Client: The target is a Panacea domain-containing protein from Collinsella, possibly just one domain of it. Its sequence is: MVKSFDVAYAFIICHGDLALTNLKLNKLVYFAQVESLRQRGVELFDDTVEAWEYGPVEPAVYHEFKRFGKSVIRDCGRGAQLTDEEMQVVDYVARSYGTMTAFDLVSLSHRDGGAWSRVFDPHADRIISSKDIIDSVDFKGIGGVSGTFEAGMRGVMRAIPNALKMLENS

My starting minibinder has 71 residues: HKLSAEEILEKSEKVVDKALEEHEIVQSKAESSFMNGDPEEISAEEAFEEVEKIKEKALKKIIELLLKLKR

Modelled complex:
């Protein structure tokens, strides 16, 4: 079983085109744990995830990449090798969640019935356990990407021609 | 002033483009706040509220454009 920062390094090295900031990276590491539990029935890493204001955070990942501040992380070295099964989880998360912006991932993590929402306390860094994840809507998968800000705005644009046609006919 | 369907679509695209720009500014502030080093900090709740205001403003402007349709 790898460390959380080994998973983070795998995202950076293999999926660096995702413009990974510390915030976005932490959300992807969280959702990699979620997806490992969902797809494989086991944790991807044994390190503790906490509920912070901006969503789930693995503190070792946060501190490992703190030197980059809010900038995109690059040229950072590497962690321990993941197995093929572990890497398949990382690749799935990169494809499914990784196209969302950092803030859209924050919004996803804050959804009703999500593990973060069930645990969060503004006065304490509460642990999000694997049981909390399994009992949450996060364990049902990503769903769809229709909840992103850009998808919402493009949906409004797609509706305009029909709205115009209806107004012309009334 | 009344507008053609084509003019409404063009103006609506500009409204959406502006909303996307405003959303990017909120995201930049959220990144800074997460790292705890930016004096222009925004809470997660405030960021969500700002994004809702951006959506509402864009929709209101688009509805106003639709009401100008030449009939």
């Amino acid at each position: 079983m790898v460390k959380s920062f080994d998973v983070a390094y795998a995202f950076i090295i293999c999926h660096g085109d995702l413009a990974l900031t510390n915030l976005k990276l932490n959300k992807l590491v969280y959702f990699a744990q979620v997806e490992s539990l969902r797809q494989r029935g086991v944790e991807l890493f044994d390190d503790t995830v906490e509920a912070w204001e901006y969503g789930p955070v693995e503190p070792a990942v946060y501190h490992e990449f703190k030197r980059f501040g809010k900038s995109v992380i690059r040229d950072c070295g590497r962690g321990a090798q993941l197995t093929d099964e572990e890497m398949q989880v990382v690749d799935y998360v990169a494809r499914s969640y990784g196209t969302m912006t950092a803030f859209d991932l924050v919004s996803l993590s804050h959804r009703d019935g999500g593990a973060w929402s069930r645990v969060f306390d503004p006065h304490a860094d509460r642990i999000i356990s694997s049981k909390d994840i399994i009992d949450s809507v996060d364990f049902k998968g990503i769903g769809g990407v229709s909840g992103t800000f850009e998808a919402g705005m493009r949906g409004v644009m797609r509706a305009i021609p029909n709205a115009l046609k209806m107004l012309e006919n009334s | 002033h009344k507008l053609s369907a084509e003019e409404i679509l063009e103006k609506s695209e500009k409204v959406v483009d502006k909303a996307l720009e405003e959303h990017e500014i909120v995201q930049s502030k959220a990144e800074s706040s997460f790292m705890n080093g930016d004096p222009e900090e925004i809470s997660a709740e405030e960021a969500f509220e700002e994004v809702e205001k951006i959506k509402e403003k864009a929709l209101k402007k688009i509805i106003e454009l639709l009401l100008k349709l030449k009939r």

Where does it sit?

Consultant: Its two helices lie along a largely hydrophobic stretch of the target from Phe149 to Leu167, then cross Phe103. The end bearing the connecting loop meets target Thr21, Leu23, Tyr54 and Tyr62. All structures and binding effects here are inferred by computation, not observed.

Client: Does Gln27Met with Phe34Met do anything to binding at all?

Consultant: Yes, it greatly weakens predicted binding. Binder Gln27 hydrogen-bonds to target Thr101, and methionine loses that bond. Binder Phe34 nestles among target Asn22, Leu23, Trp52, Val57 and Tyr62, while the slimmer Met34 keeps only Leu23 and Tyr62. Either loss could be responsible.

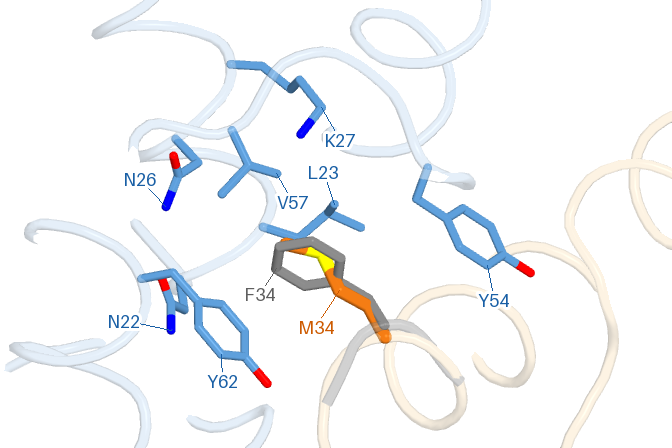
Phe34Met near target Leu23, Val57 and Tyr62, with the old side chain gray, the new one orange and target residues blue. In every panel, a dashed line is a polar contact in that particular model; the discussion ignores those that don't recur across predictions.

Client: Is Ala19Ile with Ser43Asp bad news for binding?

Consultant: Yes, the prediction is very bad news. Binder position 19 touches target Phe149 either way. Asp43 keeps the loop's backbone hydrogen bond to target Tyr54 but brings a negative charge near target Glu53. Repulsion is plausible, though the bulkier isoleucine may contribute.

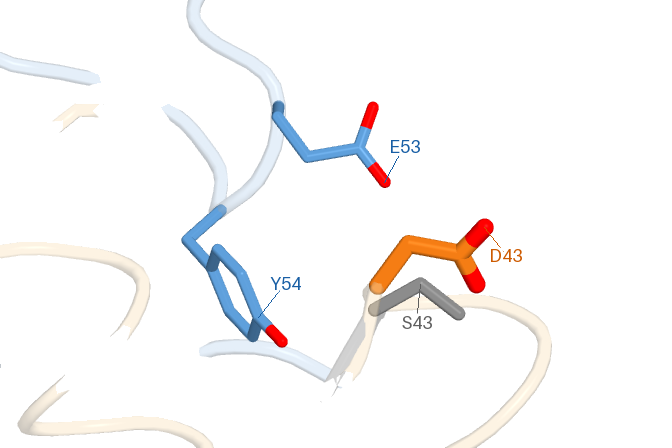
Ser43Asp beside target Glu53 and Tyr54.

Client: Is Ser12Asp with Glu31Met harmful or helpful?

Consultant: Very harmful, according to the predictions. Binder Ser12 lies against target Met157, and aspartate puts a charge against both Met157 and Ile160, probably at a cost. Met31 retains contact with target Thr21 and Leu23 and reaches Lys70, but gives up the hydrogen bond to Thr21.

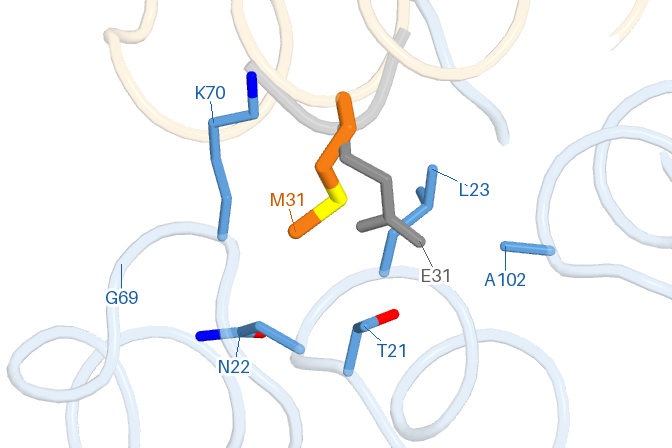
Glu31Met near target Thr21, Leu23 and Lys70.

Client: Does Phe48Trp with Leu69Gln strengthen binding?

Consultant: No, modelled binding gets weaker. On the binder's second helix, Phe48 meets target Phe103, Val106, Ser107 and His110. Tryptophan, though larger, loses Val106 and His110. Near the binder's tail, Gln69 gains a hydrogen bond to the backbone of target Leu164 but loses leucine's contacts with Leu167 and Glu168.

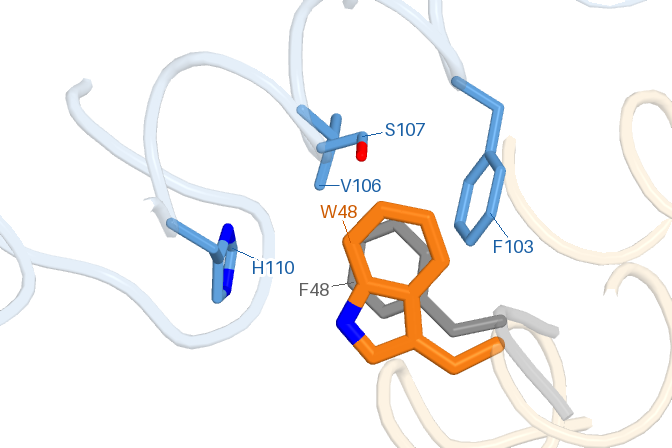
Phe48Trp with target Phe103, Val106, Ser107 and His110.

Client: Is the version with Phe34Ala and Ala47Lys a better binder than the running best?

Consultant: No, it is predicted to be far poorer. No reliable placement emerges, so I can only reason from the earlier structure. Alanine removes the ring that fills the pocket by target Tyr62, while lysine puts a long, charged chain where binder Ala47 fits against target Phe103.

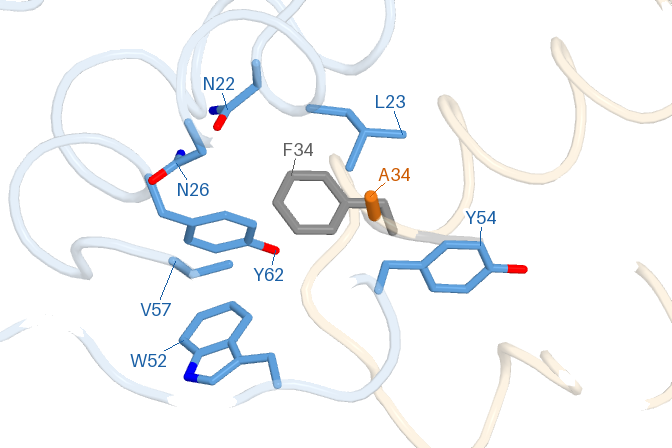
Phe34Ala, overlaid on the earlier pose, among target Leu23, Trp52, Val57 and Tyr62.

Client: Is the variant with Ala30Lys and Leu66Arg stronger than the running best?

Consultant: No, it is expected to be much weaker, and its placement is also uncertain. Binder Ala30 ordinarily rests against target Tyr54 and Phe103, and binder Leu66 against target Ala163, Leu164 and Leu167. Both mutations introduce bulk and charge into nonpolar contacts, which probably disrupts the fit.

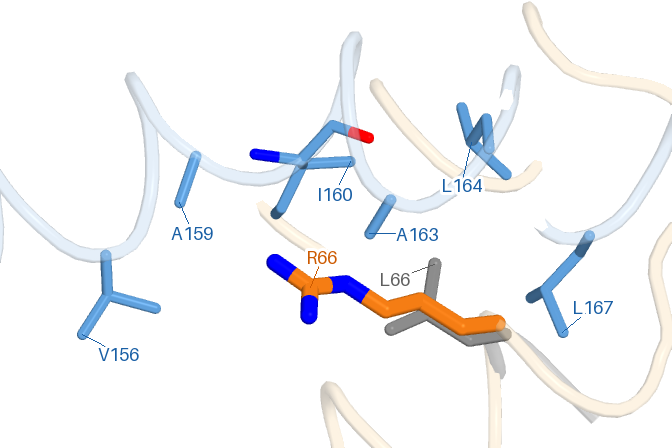
Leu66Arg, overlaid on the earlier pose, near target Ala163, Leu164 and Leu167.

Client: Does His23Phe do anything to binding?

Consultant: Yes, it strengthens predicted binding. On the binder's first helix, His23 touches target Phe149, whereas phenylalanine reaches both Phe149 and Phe103. The more hydrophobic ring seems to join them into one aromatic cluster. This variant replaces the starting design as the running best.

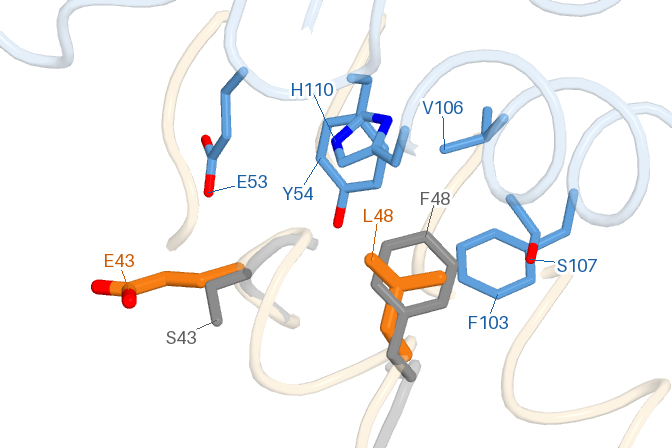
Phe48Leu and Ser43Glu near target Glu53, Tyr54, Phe103 and His110.

Client: Going back to the starting design, is Ser43Glu with Phe48Leu bad news there?

Consultant: Yes, predicted binding falls below the start's. Binder Glu43 places a negative charge near target Glu53 and loses the backbone bond to Tyr54. Leu48 no longer reaches target Val106. Either mutation could account for it.

Client: And on the starting design, is Glu31His with Arg71Gln harmful or helpful?

Consultant: Harmful, as computed. Binder His31 preserves the hydrogen bond to target Thr21 and adds contact with Lys70. The binder's terminal Arg71 only grazes the target, and Gln71 makes no lasting contact. Binder Phe34 loses target Trp52, but the contacts offer no clear explanation.

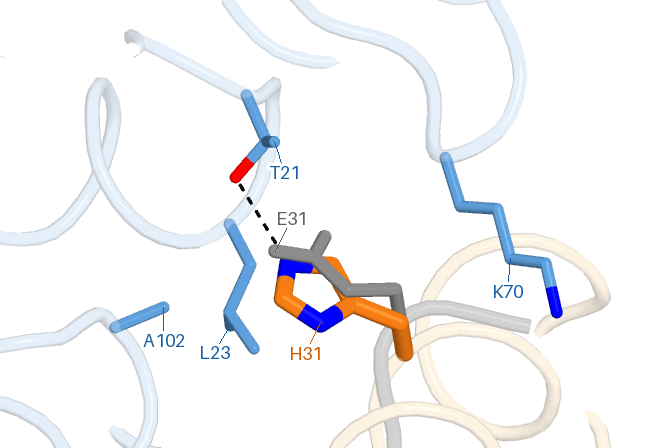
Glu31His near target Thr21, Leu23 and Lys70.

Client: So which mutation is carried forward?

Consultant: Only His23Phe, which follows those two variants in the sequence of trials. As a single mutation, it can take full credit for its predicted gain.

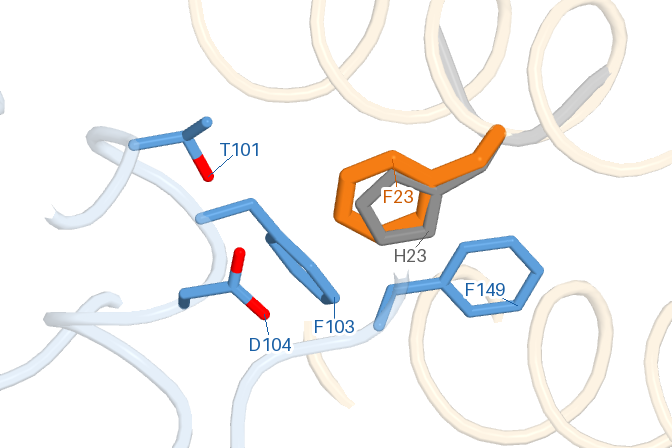
His23Phe with target Phe103, Asp104 and Phe149.

Client: Does Gln27Asp with Lys55Tyr strengthen binding?

Consultant: No, predicted binding stays about the same. Like glutamine, binder Asp27 hydrogen-bonds to target Thr101 and the backbone of Phe103. Tyr55 keeps lysine's contacts with target Phe149 and Met153 and adds Val156. The running best is unchanged.

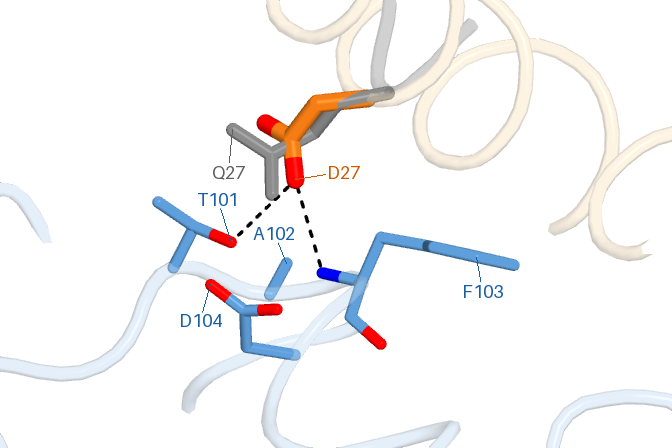
Gln27Asp beside target Thr101, Ala102 and Phe103.

Client: Is the version with Lys55Tyr alone better than the running best?

Consultant: No, they are predicted to be on par. The ring again reaches target Val156, but lysine's hydrocarbon stem may already cover Phe149 and Met153 well enough.

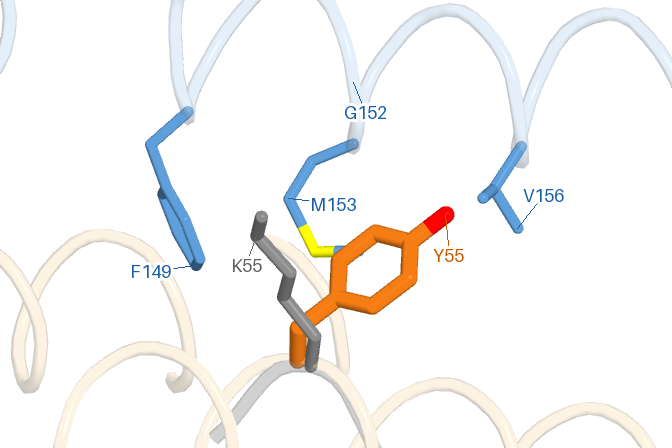
Lys55Tyr near target Phe149, Met153 and Val156.

Client: Is the variant with Ile8Val and Ala58Phe a stronger binder?

Consultant: No, it is modelled as equivalent. Binder Val8 still touches target Leu164. Phe58 rests on target Met153 and Val156, where alanine hardly reaches, but binder Val16 loses Met153. The contacts may simply be redistributed, and neither mutation is kept.

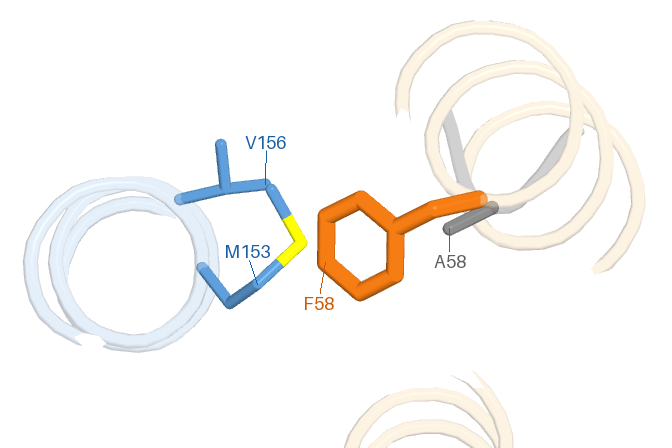
Ala58Phe beside target Met153 and Val156.

Client: Does Phe23Glu with Ala44Gln affect binding at all?

Consultant: Yes, it sharply weakens computed binding. Binder Glu23 loses target Phe103 and sits near the negatively charged Asp104. Gln44 adds a hydrogen bond to target His110, but binder Ser43 loses its backbone bond to Tyr54. Breaking the aromatic cluster is a likely cause, though it is not isolated here.

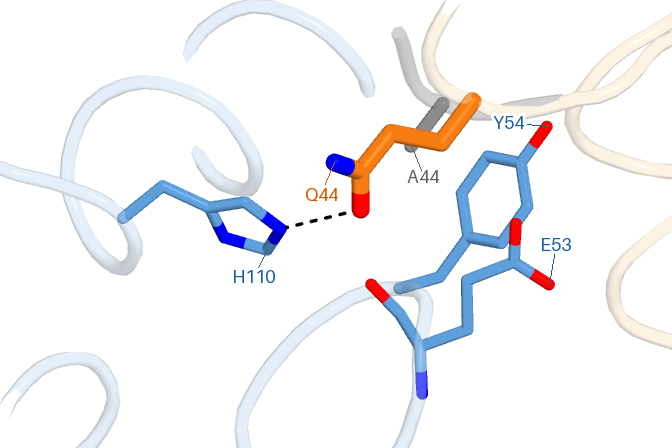
Ala44Gln with target Glu53, Tyr54 and His110.

Client: Is Phe23Tyr with Met35Ile bad news?

Consultant: No, the prediction is neither good nor bad. Binder Tyr23 keeps both aromatic partners and hydrogen-bonds to target Asp104. In the loop, Ile35 loses methionine's packing against target Tyr62, Lys66 and Lys70. A gain and a loss may cancel, or both may be minor. Neither is carried forward.

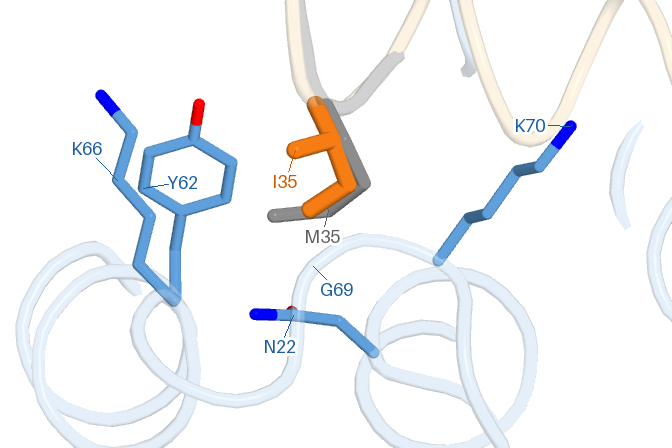
Met35Ile near target Asn22, Tyr62, Lys66 and Lys70.

Client: Is Gln27Asp with Glu31Asn harmful or helpful?

Consultant: Helpful, the predictions suggest, and both join the running best. Binder Asp27 keeps the bonds to target Thr101 and the Phe103 backbone and adds one to the Ala102 backbone. A carboxylate suits such exposed amides at the start of a helix. Asn31 keeps the bond to target Thr21 with a shorter, neutral side chain. Since Gln27Asp brings no gain alongside Lys55Tyr, the benefit may come from Asn31 or from the pairing.

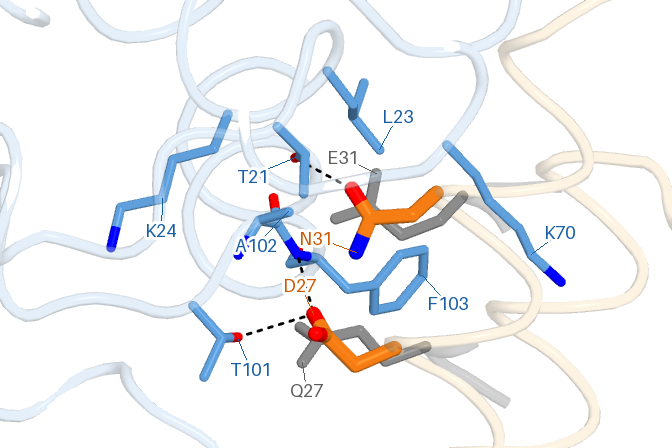
Gln27Asp and Glu31Asn near target Thr21, Thr101, Ala102 and Phe103.

Client: Does Ser43Thr with Glu45Lys strengthen binding?

Consultant: No, expected binding is about the same, so neither is kept. Binder Thr43 preserves the backbone bond to target Tyr54. Position 45 only brushes target Glu53 with either side chain, which may be why reversing its charge achieves little.

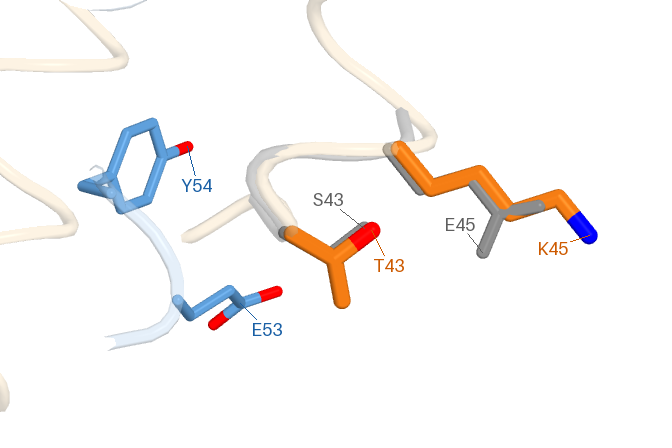
Ser43Thr and Glu45Lys beside target Glu53 and Tyr54.

Client: Which design is best overall?

Consultant: The one carrying His23Phe, Gln27Asp and Glu31Asn, predicted to bind far better than the start: HKLSAEEILEKSEKVVDKALEEFEIVDSKANSSFMNGDPEEISAEEAFEEVEKIKEKALKKIIELLLKLKR

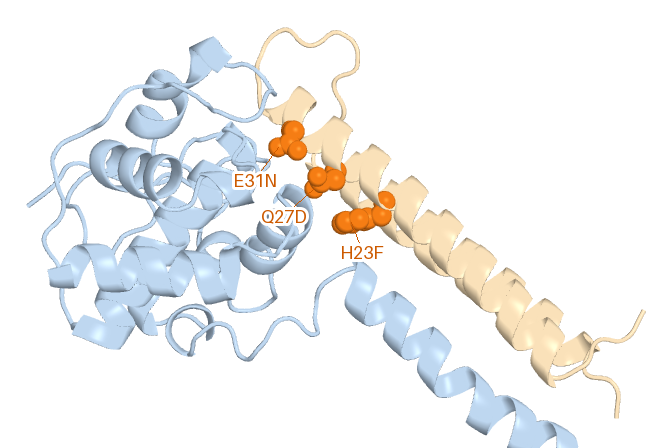
The final complex, with the target pale blue, the binder pale orange and side chains that differ from the start as orange spheres.

Client: What does this target want from a binder?

Consultant: The predictions favor a hydrophobic aromatic ring at binder position 23, bridging target Phe103 and Phe149. They favor short hydrogen-bonding residues at 27 and 31, with aspartate facing the helix start after target Thr101 and asparagine facing Thr21. They also support keeping binder Phe34 and Phe48 in their pockets, alanines at 30 and 47, leucines at 66 and 69 against target Leu164, and a small neutral residue at 43, whose backbone bonds to target Tyr54.

They disfavor acidic side chains at 43 and 23, near target Glu53 and Asp104, and new charges in the nonpolar contacts at 12, 30, 47 and 66. Extra aromatic bulk at 55 or 58 brings no evident gain. Most of these preferences rest on paired mutations, so the case for Phe23 is the firmest.